Student: What surface does this nanobody cover on its target, a DUF2442 domain-containing protein from Clostridium?

Tutor: A patch of helix, strand and loop that mixes acidic and hydrophobic side chains. All structures and binding changes here are computed, and none is confirmed by measurement.

Student: Here are the sequences, numbered sequentially rather than by an antibody scheme.

Target: MVKEVIPKDDYILQLKLNTKEKILFDVKPYLNIGDFIILKDLKEFENFIADEGGVCWNCGVSLSWDTILK

Starting nanobody: EVQLVESGGGLVQAGGSLRLSCAASGFTFEILAMTWYRQAPGKEREWVAAILNSGLTVYADSVKGRFTISRDNSKNTVYLQMNSLKPEDTAVYYCNVKERVRPWKVNSYWGQGTQVTVSS

A model of the two together, with the target as the first chain:
């Protein structure tokens, strides 16, 4: 279960699991796909909500935990 | 029922201008973003420009300086002012609208498209 999501440099999301394990996820492969282009603006990249389903950015794009965690 | 109606397409000579409109209706919740895409024959759909509910505008490099996206919040209508048109701008232009239906869930809706043809 992902407990916390922290935006890092270079479009990386750091995921902290309830097991205290840290996972890094690279969003860069998505930045050329549709509205994900908006996330190139770092203020928009940092502007998200994370919950049980995944990460949902305020600009309206999202990635599920199935996608992020494989 | 959500409805998106695009208009303003047509035939124009290179160097000319067109203004596209997309009127959105039937939404229950706040609209987060309104976006223009385009698709030329035999090519993948290309993202063109977006405007967020904050007023932030973002453009593809290929259209920066020539296209201007704007929004009339009172009508839930987005406009794309296209200046200095080139034959490579020829495409069907599609409106996309994103609605936040839950704090962590966004629905995406597409219009039927409007043809833009730029002749040399």
């Amino acid at each position: 279960m992902v407990k916390e999501v922290i935006p890092k440099d270079d479009y990386i999301l750091q995921l902290k699991l309830n097991t205290k394990e840290k996972i890094l996820f690279d969003v860069k492969p998505y930045l050329n796909i549709g509205d994900f282009i908006i996330l190139k603006d770092l203020k928009e990249f940092e502007n998200f909500i994370a919950d049980e389903g995944g990460v949902c950015w305020n600009c309206g794009v999202s990635l599920s935990w199935d996608t992020i965690l494989k | 029922e959500v409805q998106l109606v695009e208009s303003g397409g047509g035939l124009v000579q290179a160097g000319g201008s067109l203004r596209l409109s997309c009127a959105a209706s039937g939404f229950t919740f706040e609209i987060l973003a309104m976006t223009w895409y385009r698709q030329a024959p035999g090519k993948e759909r290309e993202w063109v420009a977006a405007i967020l509910n904050s007023g932030l505008t973002v453009y593809a490099d290929s259209v920066k300086g020539r296209f201007t996206i704007s929004r009339d919040n009172s009508k839930n209508t987005v406009y794309l002012q296209m200046n200095s048109l080139k034959p490579e701008d020829t495409a069907v232009y599609y409106c996309n609208v994103k609605e936040r239906v839950r704090p962590w869930k966004v629905n995406s809706y597409w219009g039927q498209g409007t043809q833009v043809t730029v002749s040399s």

Substitutions are in the nanobody, and each variant is compared with the template, the best design so far. What does W104F do in CDR3?

Tutor: The starting design has no reliable placement on the target, so Trp104 has no assignable partners. Predicted binding is unchanged. The smaller ring leaves the placement uncertain, and Trp stays.

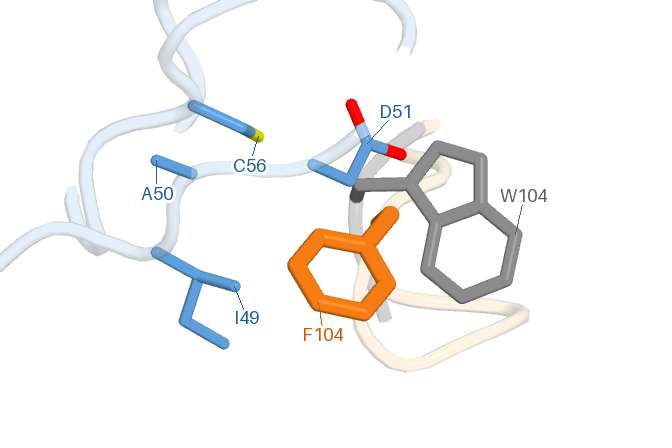
W104F near target Ile49, Asp51 and Cys56, with the old side chain gray, the new one orange and target residues blue. Throughout, dashed lines are the polar contacts of just the one model drawn; a bond that most other predictions lack is treated as absent in the text.

Student: And L56F, in CDR2?

Tutor: Leu56 also has no known partners yet. Expected affinity stays about the same, and the nanobody still does not settle, so the template stands.

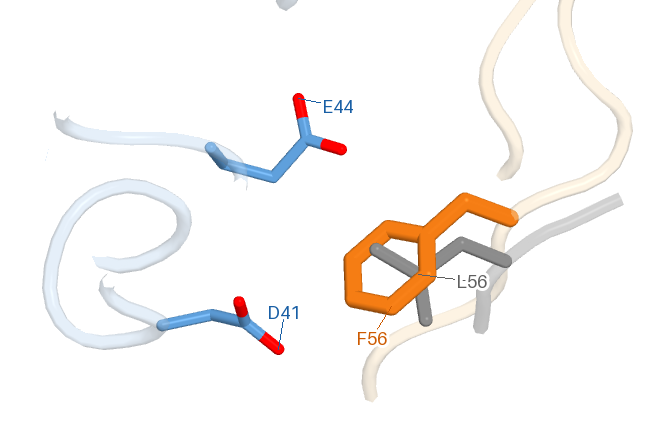
L56F with target Asp41 and Glu44.

Student: What about A33T, in CDR1?

Tutor: Ala33 likewise has no defined contacts. This substitution is predicted to boost binding and enters the template. The nanobody now docks convincingly, with Thr33 hydrogen-bonded to the backbone of target Cys59. The added hydroxyl probably supplies an anchor that alanine cannot.

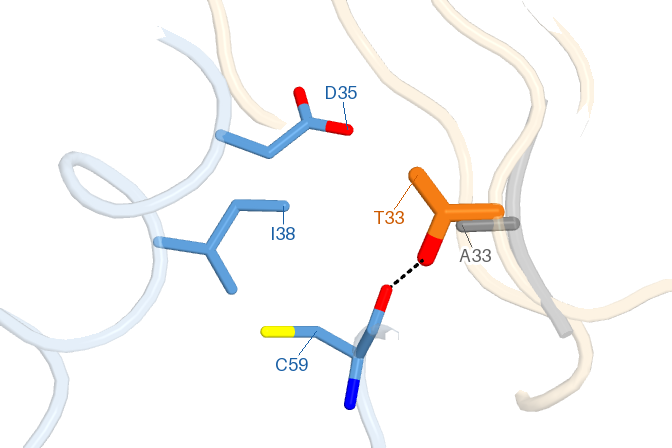
A33T with target Asp35, Ile38 and Cys59.

Student: How does T35H fare?

Tutor: Thr35, in CDR1, rests against the target's helical Asp35 and hydrogen-bonds to it. Predicted binding is greatly reduced, and the docking becomes uncertain again. Histidine can donate a hydrogen bond, but its ring may not fit here.

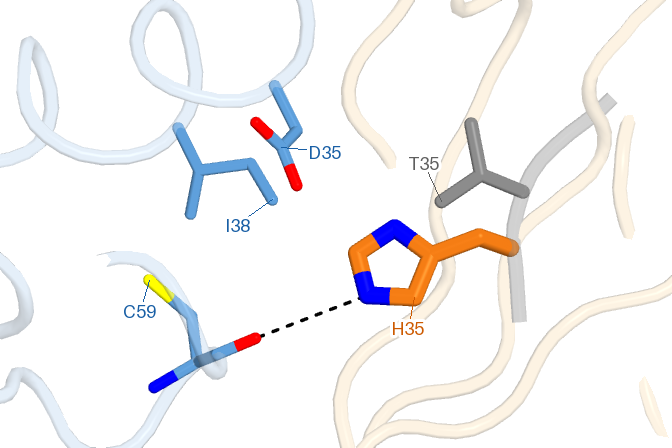
T35H with target Asp35, Ile38 and Cys59.

Student: And the smaller T35N?

Tutor: It replaces the same hydroxyl at target Asp35, and is expected to reduce affinity sharply. Again no dependable pose emerges. Polarity alone seems insufficient, with threonine's reach and shape mattering too, so it stays.

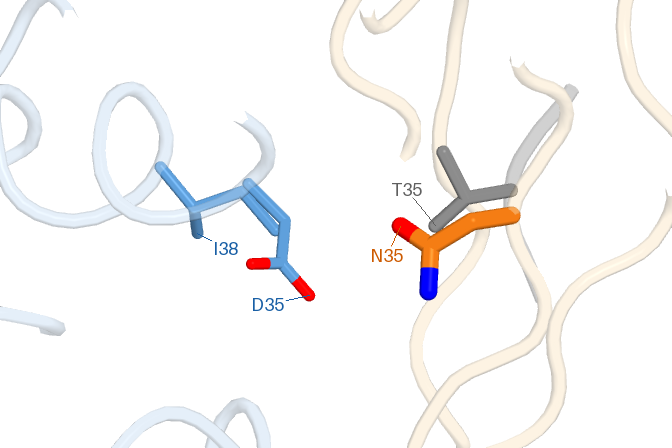
T35N with target Asp35 and Ile38.

Student: What happens with L52W?

Tutor: Leu52, in CDR2, nestles against target Ile38, Glu44 and Cys59. Tryptophan is predicted to diminish binding severely, leaving no trustworthy placement. Its large, rigid ring probably overfills the space that leucine occupies.

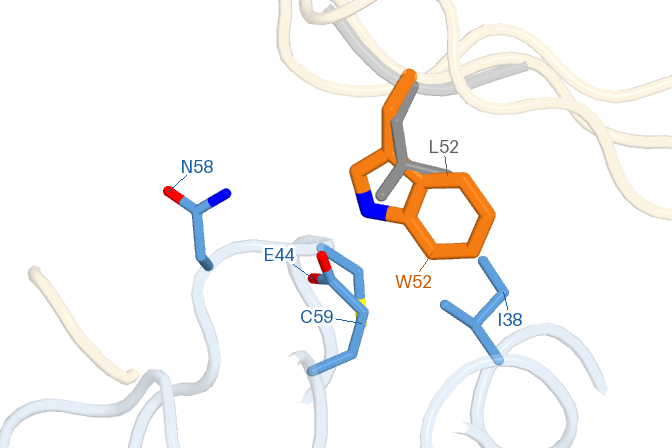
L52W, overlaid on the template's pose, with target Ile38, Glu44, Asn58 and Cys59.

Student: Back in CDR3, what about W104S?

Tutor: In the docked template, Trp104 lies against Asp51 on a target strand. Predicted binding is improved, and serine is carried forward. It hydrogen-bonds to Asp51, whose carboxylate likely prefers a small hydroxyl to a bulky, mostly nonpolar neighbor.

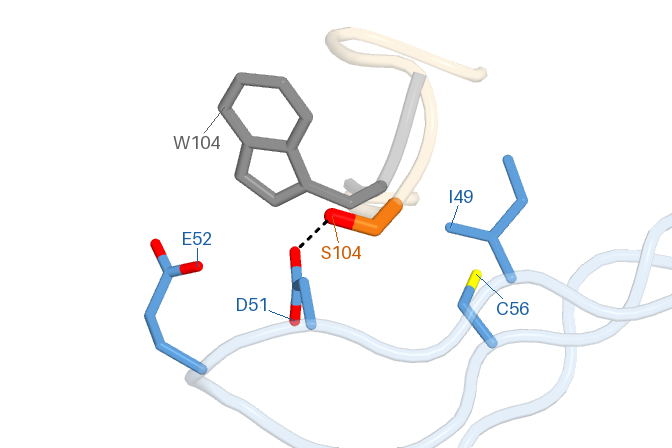
W104S with target Ile49, Asp51, Glu52 and Cys56.

Student: And R100Q, in the same loop?

Tutor: Arg100 hydrogen-bonds to Asn58 in a target loop. A large drop in affinity is predicted. Gln100 holds no lasting contact, although the nanobody's Ser104 now leans on target Asp51. Glutamine may be too short to replace arginine's bond.

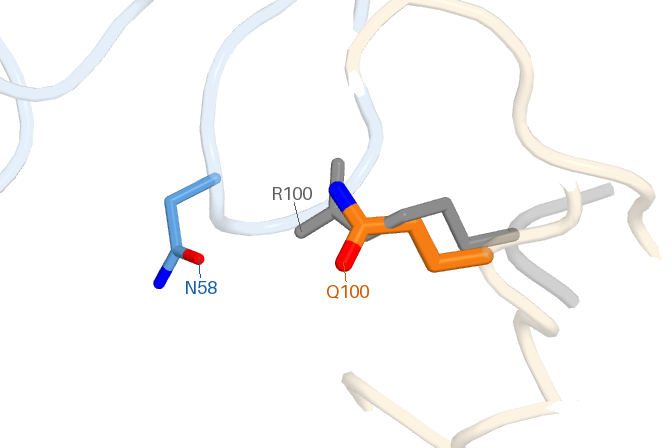
R100Q with target Asn58.

Student: What does S104T do?

Tutor: Ser104 provides the hydrogen bond to target Asp51. With threonine, predicted binding is essentially unchanged. The bond survives, and the residue also fits against target Ile49, Asp51 and Cys56. The shared hydroxyl seems to matter more than that added packing, and the template keeps serine.

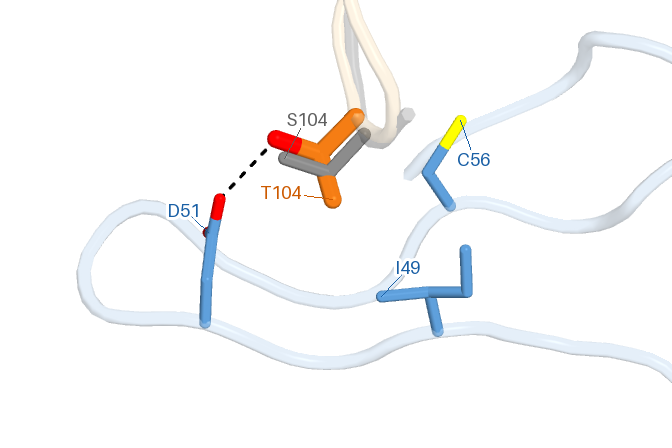
S104T with target Ile49, Asp51 and Cys56.

Student: What about L32I, in CDR1?

Tutor: Leu32 only grazes target Asn58, Cys59 and Gly60. The substitution is expected to enhance affinity greatly, and it joins the template. Ile32 skims the same residues, so its own contacts do not explain the gain. However, the nanobody's Arg100 switches its hydrogen bond from the side chain of target Asn58 to the backbone. Isoleucine's branching near the main chain might subtly reposition the loops.

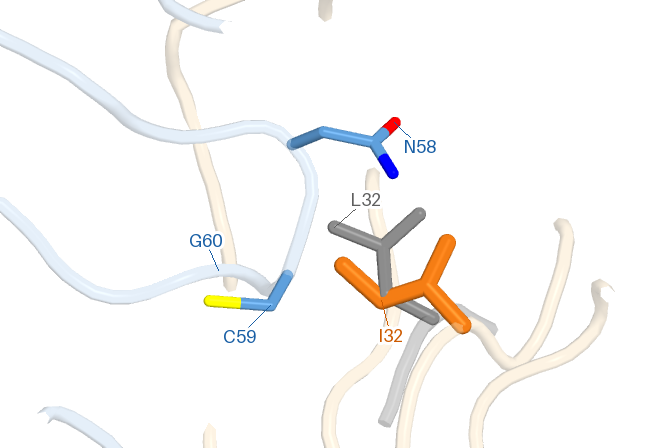
L32I with target Asn58, Cys59 and Gly60.

Student: And V106G, in CDR3?

Tutor: Val106 covers target Gly60. Predicted binding falls steeply. Gly106 makes no persistent contact, and the nanobody's Arg100 gains a bond to the side chain of target Asn58. A target glycine lets a hydrophobic partner approach closely, so removing valine probably leaves a gap and may loosen CDR3.

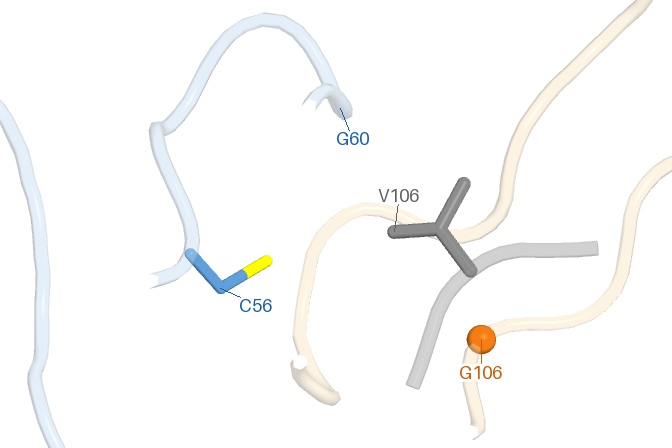
V106G with target Cys56 and Gly60.

Student: How does R100I fare?

Tutor: Arg100 bonds to the backbone of target Asn58 in this template. Isoleucine is predicted to diminish binding strongly. It does touch target Cys56 and Gly60, but the pose shifts, parting the nanobody's Leu52 from target Cys59 and its Val106 from target Gly60. The new packing apparently cannot repay these losses and the missing hydrogen bond.

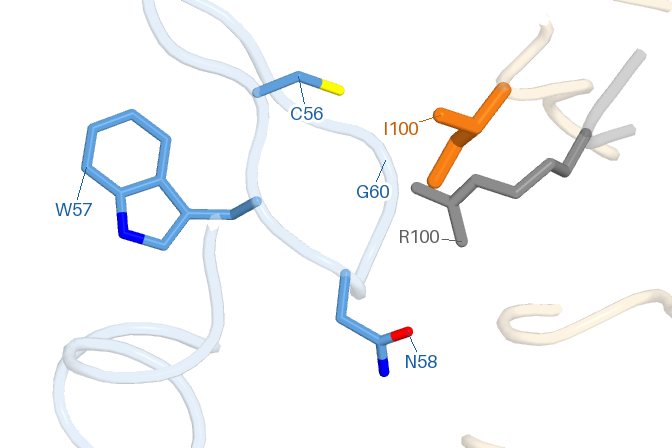
R100I with target Cys56, Trp57, Asn58 and Gly60.

Student: And an aromatic ring there, R100F?

Tutor: It replaces the same link to target Asn58, and predicted binding is reduced. Phe100 finds no stable partner, though the nanobody's Pro103 now meets target Ile49. Bulk without a hydrogen-bond donor seems a poor substitute, so arginine remains.

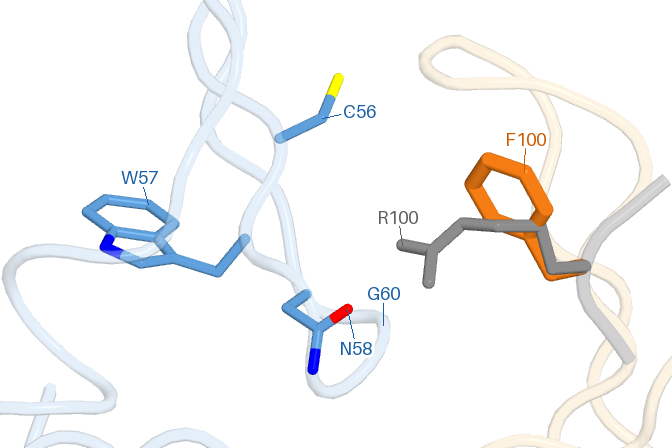
R100F with target Cys56, Trp57, Asn58 and Gly60.

Student: What about T35A?

Tutor: Thr35 still sits against target Asp35 and bonds to it. Expected affinity is much lower. Alanine has no hydroxyl and only brushes the aspartate. Taken with histidine and asparagine, this suggests the position needs both a donor and a compact fit.

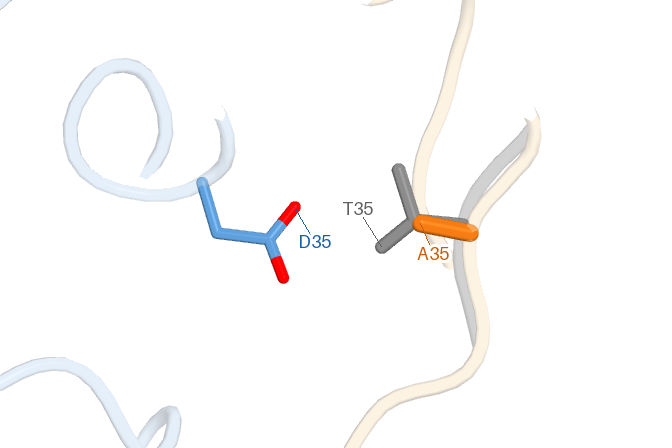
T35A with target Asp35.

Student: What does L56K do?

Tutor: Leu56 lies along target Glu44. Predicted binding is about level, so leucine stays. Lysine keeps that contact, reaches target Asp41 and forms a salt bridge with it. The cost of shedding water and ordering a flexible side chain may cancel the attraction.

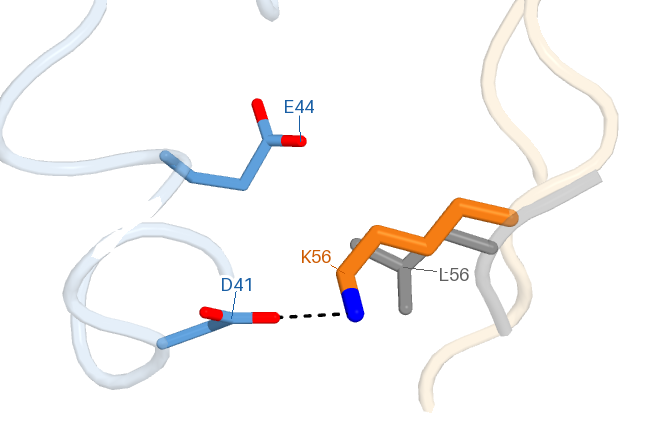
L56K with target Asp41 and Glu44.

Student: What about R100Q on the present template, with Ile32?

Tutor: Here the arginine being replaced bonds to the backbone of target Asn58. The substitution is expected to reduce affinity, though less severely than before. Glutamine again fails to hold a contact, suggesting that arginine's length or charge matters in both settings.

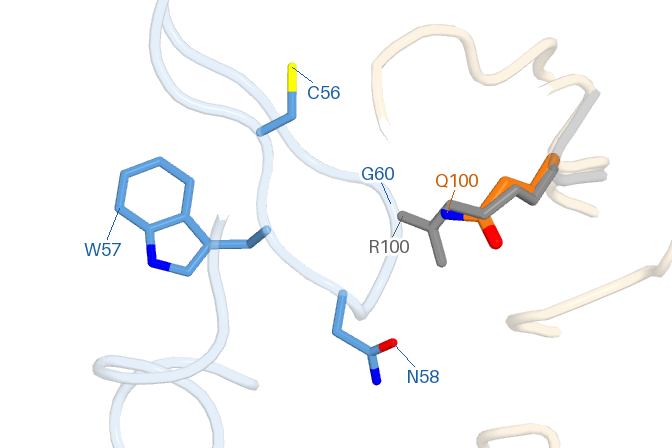
R100Q with target Cys56, Trp57, Asn58 and Gly60.

Student: And L56G?

Tutor: Leu56 supplies the packing against target Glu44. Glycine is predicted to diminish binding, and it loses touch with the target. Since lysine is tolerated, the position probably needs a side chain that reaches Glu44, whether charged or not.

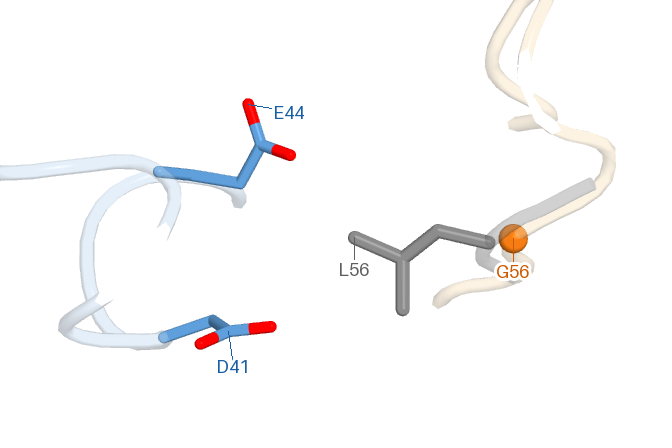
L56G with target Asp41 and Glu44.

Student: How does S104R fare?

Tutor: Ser104 now touches target Ile49 while hydrogen-bonding to target Asp51. Predicted binding is reduced. Arginine contacts both and forms a salt bridge with Asp51, so the contacts alone do not explain the loss. As with tryptophan, a large side chain may suit this spot less than a small hydroxyl.

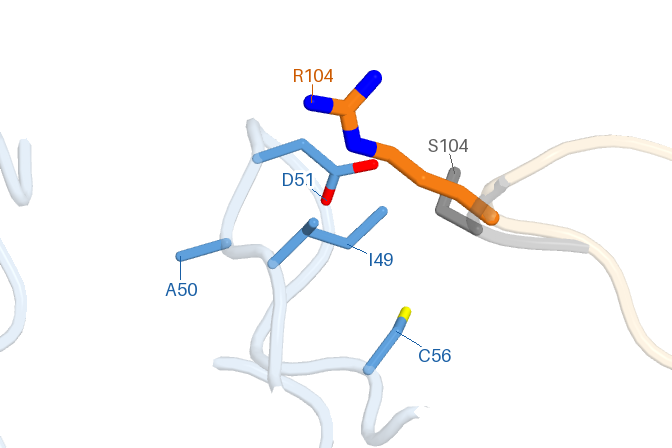
S104R with target Ile49, Ala50, Asp51 and Cys56.

Student: Which design comes out best overall?

Tutor: The one carrying L32I/A33T/W104S. It has a confidently modelled interface, and its predicted binding is greatly improved over the start.

Final nanobody: EVQLVESGGGLVQAGGSLRLSCAASGFTFEIITMTWYRQAPGKEREWVAAILNSGLTVYADSVKGRFTISRDNSKNTVYLQMNSLKPEDTAVYYCNVKERVRPSKVNSYWGQGTQVTVSS

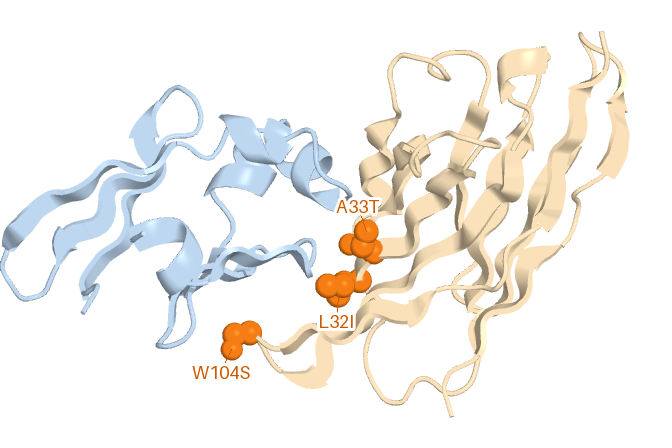
The final complex, with the target pale blue, the nanobody pale orange and the side chains that differ from the start as orange spheres.

Student: So what does this target want from a binder?

Tutor: The predictions favor compact hydroxyls at three nanobody positions: Thr33 for the backbone of target Cys59, Thr35 for target Asp35, and serine or threonine at 104 for target Asp51. They also favor the long donor Arg100 reaching the backbone of target Asn58, with isoleucine at 32 beside that target loop.

Packing comes from the nanobody's Leu52 against target Ile38, Glu44 and Cys59, its Val106 over target Gly60, and leucine or lysine at 56 along target Glu44.

Other modelled contacts are untested by substitution. The nanobody's Lys98 forms a salt bridge with target Asp35, and its Trp47 hydrogen-bonds to the same residue. Its Tyr37, Trp47, Ala50 and Val58 together cover target Gly34, Ile37 and Ile38.

The predictions argue against replacing the nanobody's Thr35 or Arg100, putting tryptophan at 52 or a large residue at 104, and trimming 56 or 106 to glycine. Although the surface is acidic, neither added salt bridge improves predicted binding, so fit appears to count for more than extra positive charge.